The target is the DUF5659 domain-containing protein from unclassified Synechococcales; the sequence shown may be one domain of it. Residues in both chains are numbered sequentially as shown.

Target sequence: MALSDEELLAYASAWGFRCEADALGIMEIYPPRDSEADWKMMQRGDRWVLFAHGEPQLNFYLDDVLKFLKQRRSA

Starting nanobody: QVQLVESGGGLVQSGDSLRLSCTASGRTSNIFVIGWYRQAPGKRRELVADIYSNGRIEYADSVKGRFTISRDNTKDTVYLQMNSLKPEDTAVYYCNAILRGRSRDYWGKGTQVTVSS

Folding the sequences together gives this model.
């Protein structure tokens, strides 16, 4: 079963990550509100760009985004 | 810290070609990725084509084989060659860039492409 953007965002929200759309509908995923982590992910086509400490690092497919978030979720 | 200006849009017939240009100014040496989005009325803005600073190029499936992205390093300009245009390619086309040292993207104002049948 292929993971959709909507399913990814539902998991991210349920795990406590902040999911925000800009005025153009481009989605961003942020660390939880109380986290001191300094990263975000920005949707770009069918991939997501990870920013760490203000630097773009990689683009991820949806499955890779899910793995990234699972590793960083709160209990 | 960059300004992006698109040009080359217009009204064409199905099957025609157009070339769009995006000229970047400002801190252009820091560009990580630059490319094209498009937005048709009532639709989400979608990525069309990207060119990364390492030379990697990516296309949306809907335009592969018809559109070609290229970059002129001497003019800080990125081109989108659009061949075999279809009415479904009708949209405002936007240039977009992500820079190193910034955790955001930058947008141009867009250029209209209209393809009549």
């Amino acid at each position: 079963m292929a993971l959709s953007d909507e399913e990814l965002l539902a998991y991210a929200s349920a795990w406590g990550f902040r999911c925000e759309a800009d005025a153009l509908g481009i989605m961003e995923i942020y660390p939880p509100r109380d986290s001191e982590a300094d990263w975000k992910m920005m949707q770009r086509g069918d991939r997501w760009v990870l920013f760490a400490h203000g630097e773009p690092q990689l683009n991820f497919y949806l499955d890779d985004v899910l793995k990234f978030l699972k590793q960083r979720r709160s209990a | 810290q960059v300004q992006l200006v698109e040009s080359g849009g217009g009204l064409v017939q199905s099957g025609d070609s157009l070339r769009l240009s995006c000229t970047a100014s400002g801190r252009t040496s820091n560009i990580f990725v630059i490319g094209w989005y498009r937005q048709a009325p009532g639709k989400r803005r979608e990525l069309v084509a990207d060119i990364y600073s390492n030379g990697r190029i990516e296309y949306a499936d809907s335009v592969k084989g018809r559109f070609t992205i290229s970059r002129d390093n001497t003019k800080d300009t990125v081109y989108l060659q659009m061949n075999s245009l279809k009415p479904e390619d009708t949209a405002v086309y936007y240039c977009n860039a992500i820079l190193r040292g910034r955790s955001r993207d930058y947008w141009g104002k867009g250029t209209q492409v209209t393809v009549s049948s």

The structures and the effects on binding described here were all computed with a structure prediction model, not measured, and may not reflect real binding.

### Trial 1: D50Q + E58S + R102M

The first candidate changed two residues in CDR2 and one in CDR3. D50 formed a salt bridge with the target's R44, and E58 formed one with the target's R47. R102 bonded backbone to backbone with the target's G54. The candidate was expected to be a weaker binder, and the starting nanobody remained the working design. The model did not place the new residues with confidence, so their contacts could not be read. A likely factor is charge: Q50 and S58 are both neutral and cannot form salt bridges with the target's arginines. The share due to R102M is unknown.

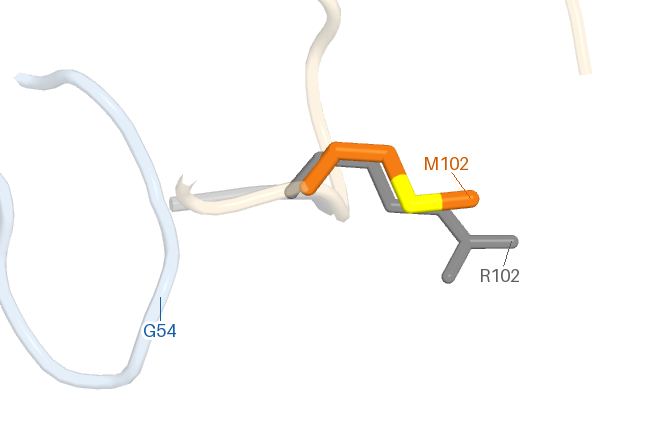
Close-up of R102M beside the target's G54, with the old side chain in gray, the new one in orange and the target in blue. Dashes in these pictures mark polar contacts in a single prediction; the description keeps to bonds found in a majority of the models.

### Trial 2: F32Y + V33Y + G35A

These three mutations sat in CDR1. F32 packed on the target's P56, V33 packed on the target's R44, and G35 came only marginally close to R44. Together the changes were predicted to destabilize the complex strongly, so the working design did not change. No reliable placement emerged for any of the three. The added bulk at 33 and 35, near the same target arginine, may have crowded the interface, but the mutations were not tested apart.

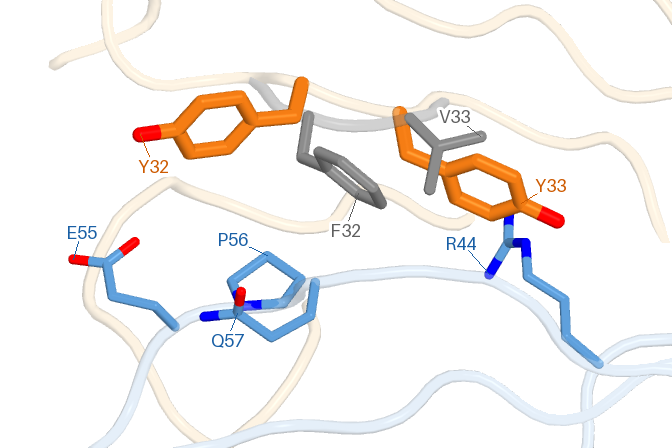
Close-up of F32Y and V33Y near the target's R44 and P56, with the variant laid onto the earlier design's pose.

### Trial 3: I98V

I98, in CDR3, packed on the target's R44, F51 and P56. This candidate shortened it to valine and changed nothing else. It was expected to be a far weaker binder and was not carried forward. The model gave no trustworthy position for V98. Valine is one carbon smaller than isoleucine, so it probably filled the space between these target residues less well.

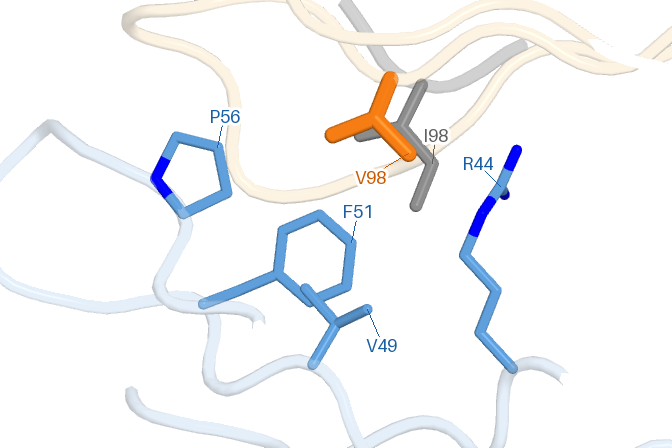
Close-up of I98V among the target's R44, V49, F51 and P56.

### Trial 4: I98F + S103T + D105N

All three mutations fell in CDR3. I98 made the nonpolar contacts described above. S103 formed a hydrogen bond from its backbone to the target's K40 and packed on F51, while D105 packed on the target's M42. The candidate was predicted to destabilize the complex by a large margin, and the working design stayed in place. Again the new side chains could not be located with confidence. Phenylalanine is larger and flatter than isoleucine and may have suited the pocket poorly, though the other two mutations could also have contributed.

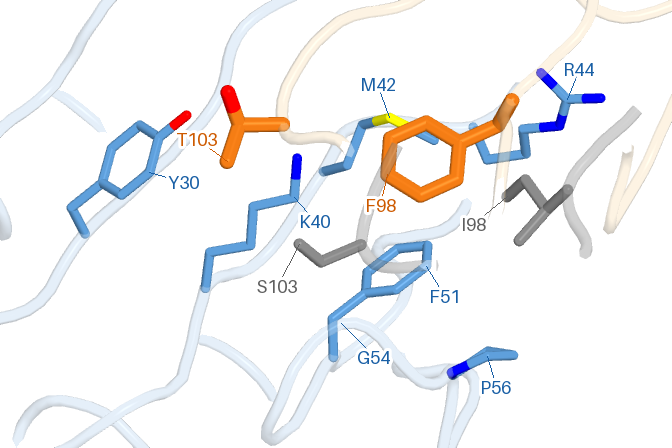
Close-up of I98F and S103T near the target's K40, F51 and P56.

### Trial 5: V33G + R56K + R100Y

V33 in CDR1 packed on the target's R44, R56 in CDR2 formed a hydrogen bond to the target's N59, and R100 in CDR3 made only slight contact with E55 and P56. With all three replaced, the candidate was expected to be a much weaker binder, and it was set aside. Its interface was not resolved well enough to list new contacts. Glycine has no side chain to pack on R44, which is one plausible loss. R56K kept the positive charge, so charge alone would not explain any effect there.

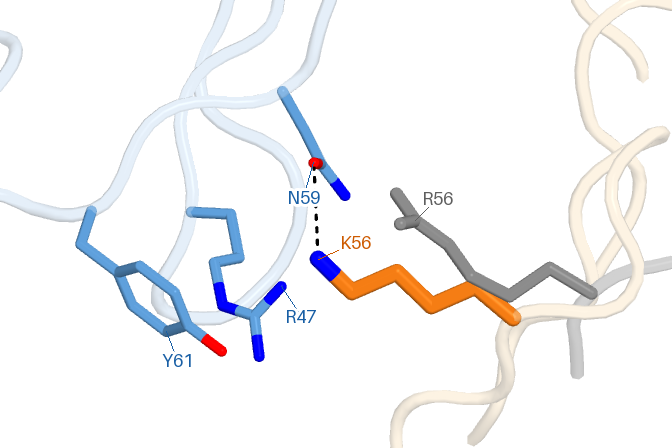
Close-up of R56K near the target's R47, N59 and Y61.

### Trial 6: S103L

Here the only mutation was at S103, the CDR3 residue whose backbone bonded to the target's K40 and whose side chain packed on F51. The candidate was predicted to be a far weaker binder, leaving the working design as it was. L103 had no dependable placement. Since leucine also has a backbone able to form hydrogen bonds, the likelier problem was its bulk, in a spot where the small serine had fitted closely.

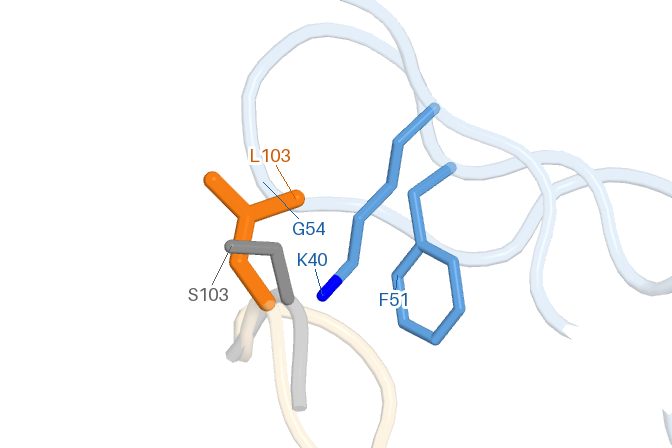
Close-up of S103L beside the target's K40, F51 and G54.

### Trial 7: V33D + N96Q + G101N

V33 packed on the target's R44, and N96 in CDR3 formed a hydrogen bond to the same arginine. G101, also in CDR3, bonded through its backbone to the target's E55. The combined changes were predicted to destabilize the complex severely, and the working design was kept. No new contacts could be assigned. D33 could in principle attract the positively charged R44, but it gave up valine's nonpolar surface, and any attraction evidently did not make up for the three changes together.

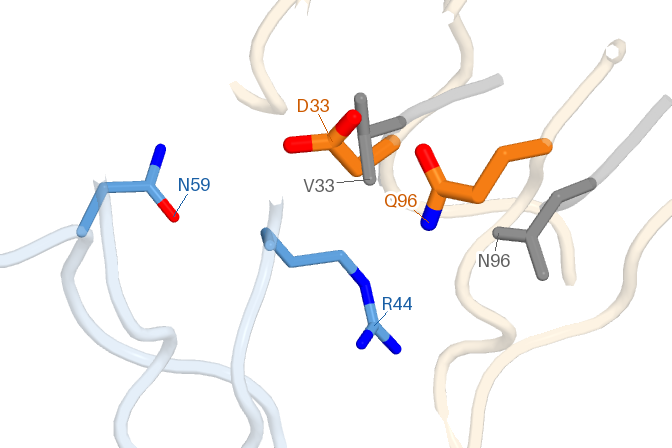
Close-up of V33D and N96Q near the target's R44 and N59.

### Trial 8: G101M + R102P + R104Y

This candidate altered three CDR3 residues. The backbones of G101 and R102 bonded to the target's E55 and G54 respectively, and R104 made faint contact with K40, M42 and F51. It was expected to bind far more weakly, so none of the mutations was retained. The modelled loop was too uncertain to show what replaced the old contacts. Proline is rigid and lacks the backbone N–H of other residues, which may have disturbed a stretch that relied on backbone bonding.

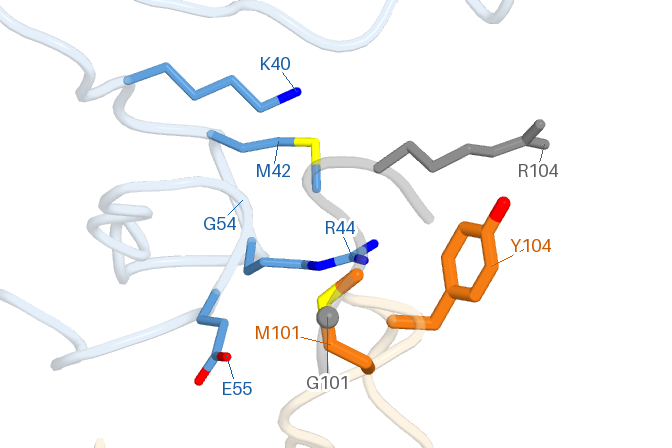
Close-up of G101M and R104Y near the target's K40, M42, G54 and E55.

### Trial 9: F32W

F32, the CDR1 residue that packed on the target's P56, was replaced by the larger aromatic tryptophan. The candidate was expected to be a stronger binder and became the new working design. W32 still packed on P56 and now also reached the target's V49 and L58. Its larger aromatic surface probably covered more of this nonpolar patch.

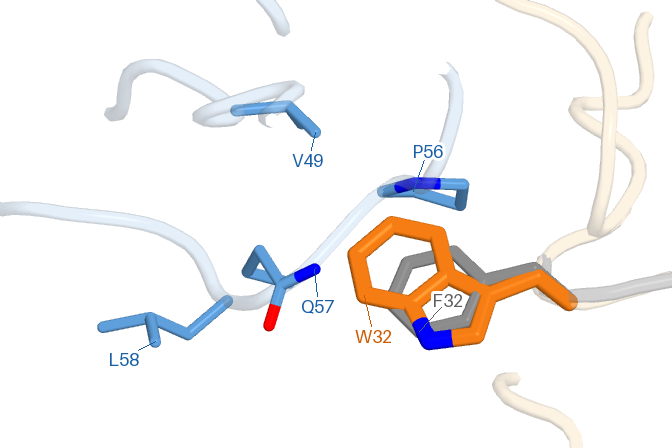
Close-up of F32W near the target's V49, P56, Q57 and L58.

### Trial 10: W32V + R102I

Starting from the design with W32, this candidate replaced that tryptophan, which packed on the target's V49, P56 and L58, and also R102, whose backbone bonded with G54. It was predicted to be a far weaker binder, and W32 and R102 both stayed. Neither new residue was placed with confidence. Valine has no aromatic ring and much less surface to cover the nonpolar patch, although R102I may have played a part.

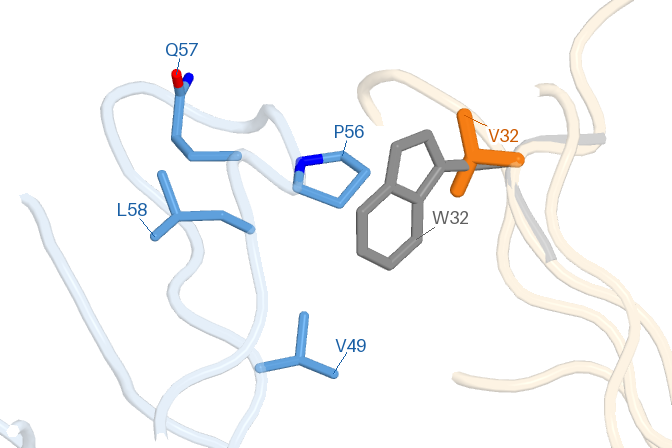
Close-up of W32V near the target's V49, P56, Q57 and L58, with the variant laid onto the earlier design's pose.

### Trial 11: N30R + W32Y

Both mutations were in CDR1. N30 had no steady contact with the target, while W32 covered V49, P56 and L58. The pair was predicted to destabilize the complex by a large margin, and the working design was unchanged. This time the contacts were readable: Y32 packed only on P56, and R30 touched nothing steadily. The smaller, more polar tyrosine probably covered the patch less well, but an effect of N30R could not be excluded.

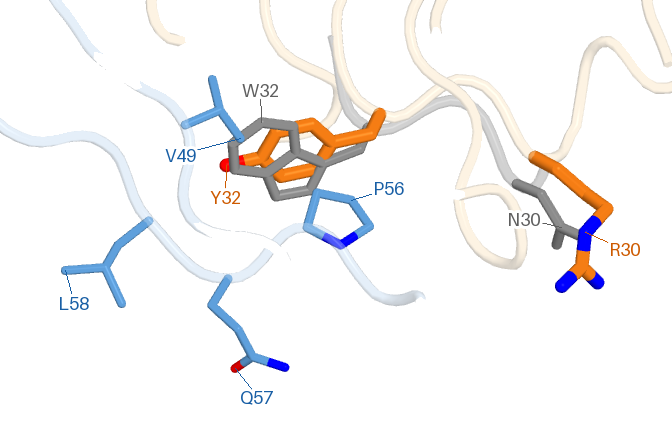
Close-up of W32Y and N30R near the target's V49, P56, Q57 and L58.

### Trial 12: Y52S + L99F + D105I

Y52 in CDR2 formed a hydrogen bond to the target's N59. In CDR3, L99 lay at the edge of P56 and D105 packed on M42. The candidate carrying all three mutations was expected to be a far weaker binder and was dropped. Its new contacts could not be determined. Y52S removed an entire aromatic ring next to N59, a plausible loss, but the candidate does not show which mutation mattered most.

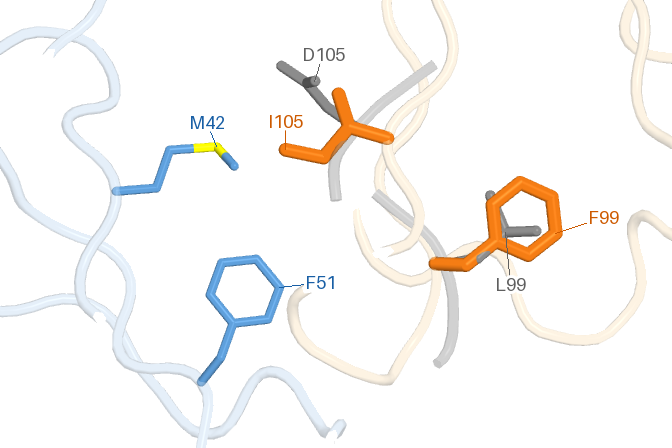
Close-up of D105I and L99F near the target's M42 and F51, with the variant laid onto the earlier design's pose.

### Trial 13: Y52F + N54D

This candidate revisited Y52, which bonded to the target's N59, and paired it with N54, a CDR2 neighbor without steady target contact. It was predicted to stabilize the complex, and both mutations entered the working design. F52 packed on N59, D54 remained free of steady contact, and the binder's E58 gained a hydrogen bond to N59. Keeping the aromatic ring at 52 while losing its hydroxyl appeared acceptable, perhaps because E58 now bonded to N59. The share due to N54D is unknown.

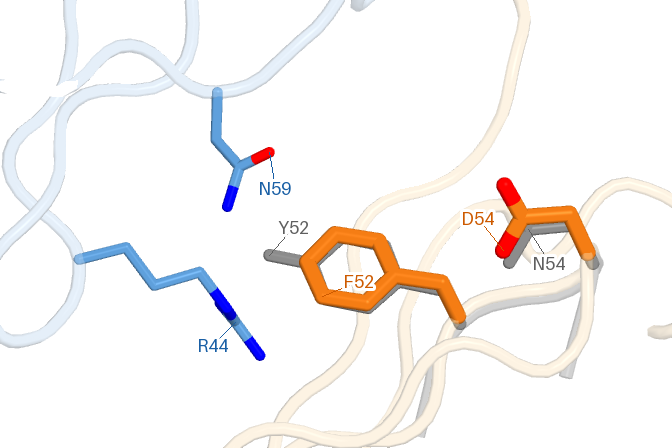
Close-up of Y52F and N54D near the target's R44 and N59.

### Trial 14: D105Y

D105, near the end of CDR3, packed on the target's M42. Changing it alone to tyrosine gave a candidate expected to be a weaker binder, so D105 was kept. Y105 nevertheless packed on I26 and M42, and its side chain bonded to the backbone of the target's Q43. G101 also gained a backbone-to-backbone bond with G54, while R56 lost its bond to N59. That loss may have contributed, but the contacts do not clearly explain the result.

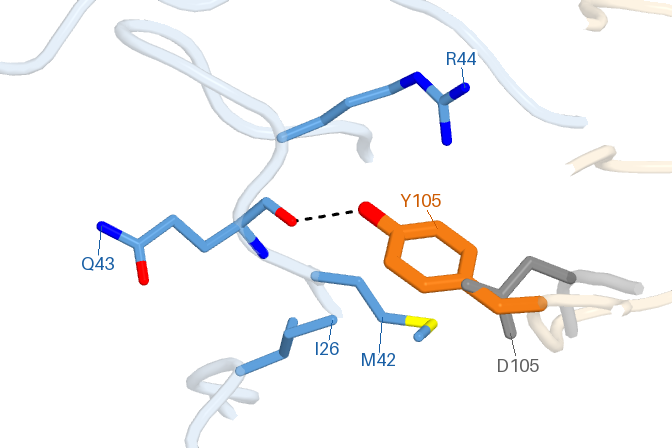
Close-up of D105Y near the target's I26, M42, Q43 and R44.

### Trial 15: S53N + R102S

S53 in CDR2 had no steady contact with the target, and R102 bonded to G54 through its backbone only. The candidate was expected to bind about as well as the working design, which was left as it was. N53 also lacked steady contact, and S102 kept the backbone bond with G54. This suggests that the arginine side chain at 102 contributed little here.

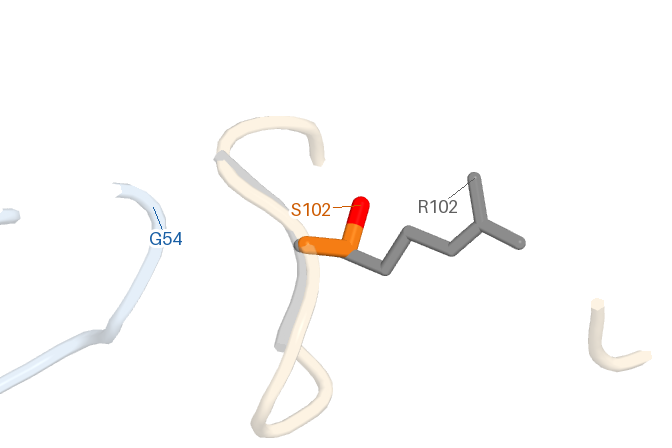
Close-up of R102S beside the target's G54.

### Trial 16: G35L + N96D

G35 lay at the margin of the target's R44, and N96 formed a hydrogen bond to it. Replacing both was predicted to destabilize the complex strongly, and neither mutation was adopted. The model gave no reliable view of the new contacts. A negative charge at D96 might have been expected to suit R44, so charge does not explain the result; the bulk of leucine in place of glycine is a more plausible cause.

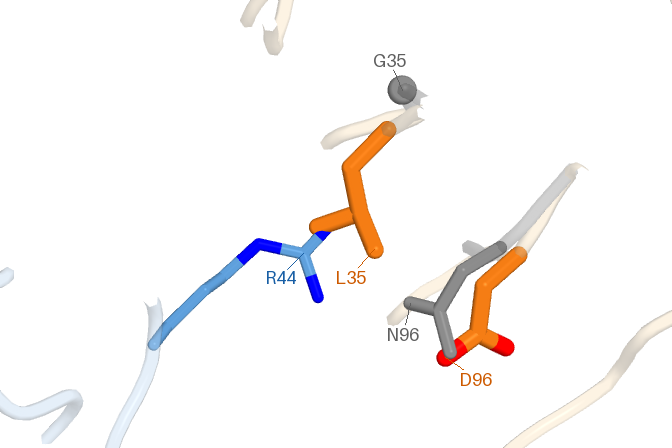
Close-up of N96D and G35L near the target's R44, with the variant laid onto the earlier design's pose.

### Trial 17: N30R + R102S + D105Y

The last candidate combined three mutations seen earlier in other settings. N30 had no steady target contact, R102 bonded to G54 through its backbone, and D105 packed on M42. Together they were expected to give a stronger binder, and all three were carried forward. Y105 packed on I26 and M42 and bonded to the backbone of Q43, S102 kept its bond to G54, and I98 additionally packed on V49. R30 still made no steady contact. Unlike in Trial 14, R56 kept its bond to N59, which may be part of why Y105 was tolerated here. The individual contributions remain unresolved.

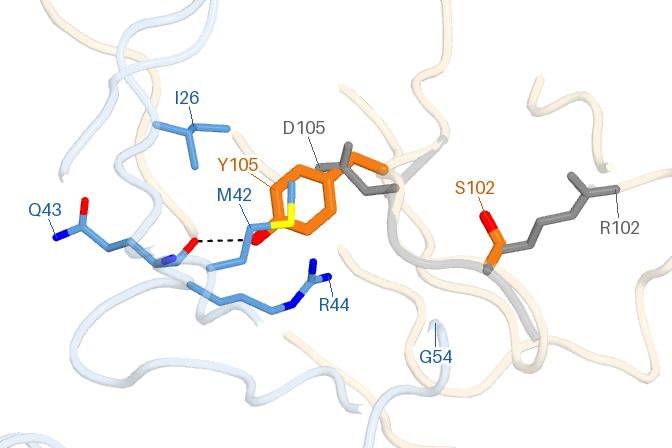
Close-up of D105Y and R102S near the target's I26, M42, Q43, R44 and G54.

### Final design

The candidate from Trial 17 was the best overall, and was predicted to be a far stronger binder than the starting nanobody. Its modelled interface is moderately confident.

Final nanobody: QVQLVESGGGLVQSGDSLRLSCTASGRTSRIWVIGWYRQAPGKRRELVADIFSDGRIEYADSVKGRFTISRDNTKDTVYLQMNSLKPEDTAVYYCNAILRGSSRYYWGKGTQVTVSS

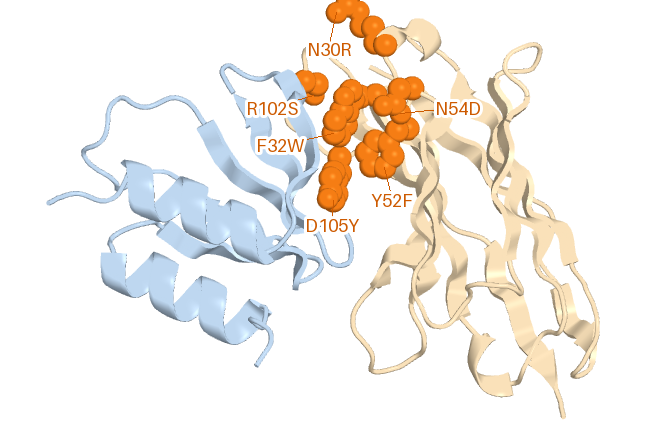
The whole final complex, with the target in pale blue, the nanobody in pale orange and the side chains that differ from the start as orange spheres.

### What this target wants from a binder

The predictions favor a large aromatic residue at position 32, over the target's V49, P56 and L58. Tryptophan did best; tyrosine and valine fared badly, though always alongside other mutations. At position 98, isoleucine is favored beside R44, F51 and P56. Valine alone was predicted to be costly, and phenylalanine failed within a group.

The target's R44 and R47 appear to suit the acidic D50 and E58, although their loss was tested only together. Around R44, the predictions also favor keeping V33, G35 and N96, since no candidate that changed them improved. Those mutations always came in groups, so the cost of each is uncertain. Near N59, an aromatic residue at 52 looks useful, with R56 and E58 supplying hydrogen bonds.

In CDR3, S103 should stay small, and G101 is best left alone, with the caveat that it changed only in groups. Position 102 seems to work mainly through its backbone: serine was tolerated, while methionine, proline and isoleucine appeared only in weaker candidates. Tyrosine at 105 depends on context, looking unfavorable alone but acceptable with N30R and R102S. Contacts gained by a new side chain are therefore not enough to predict a better binder; the contacts kept elsewhere need checking too.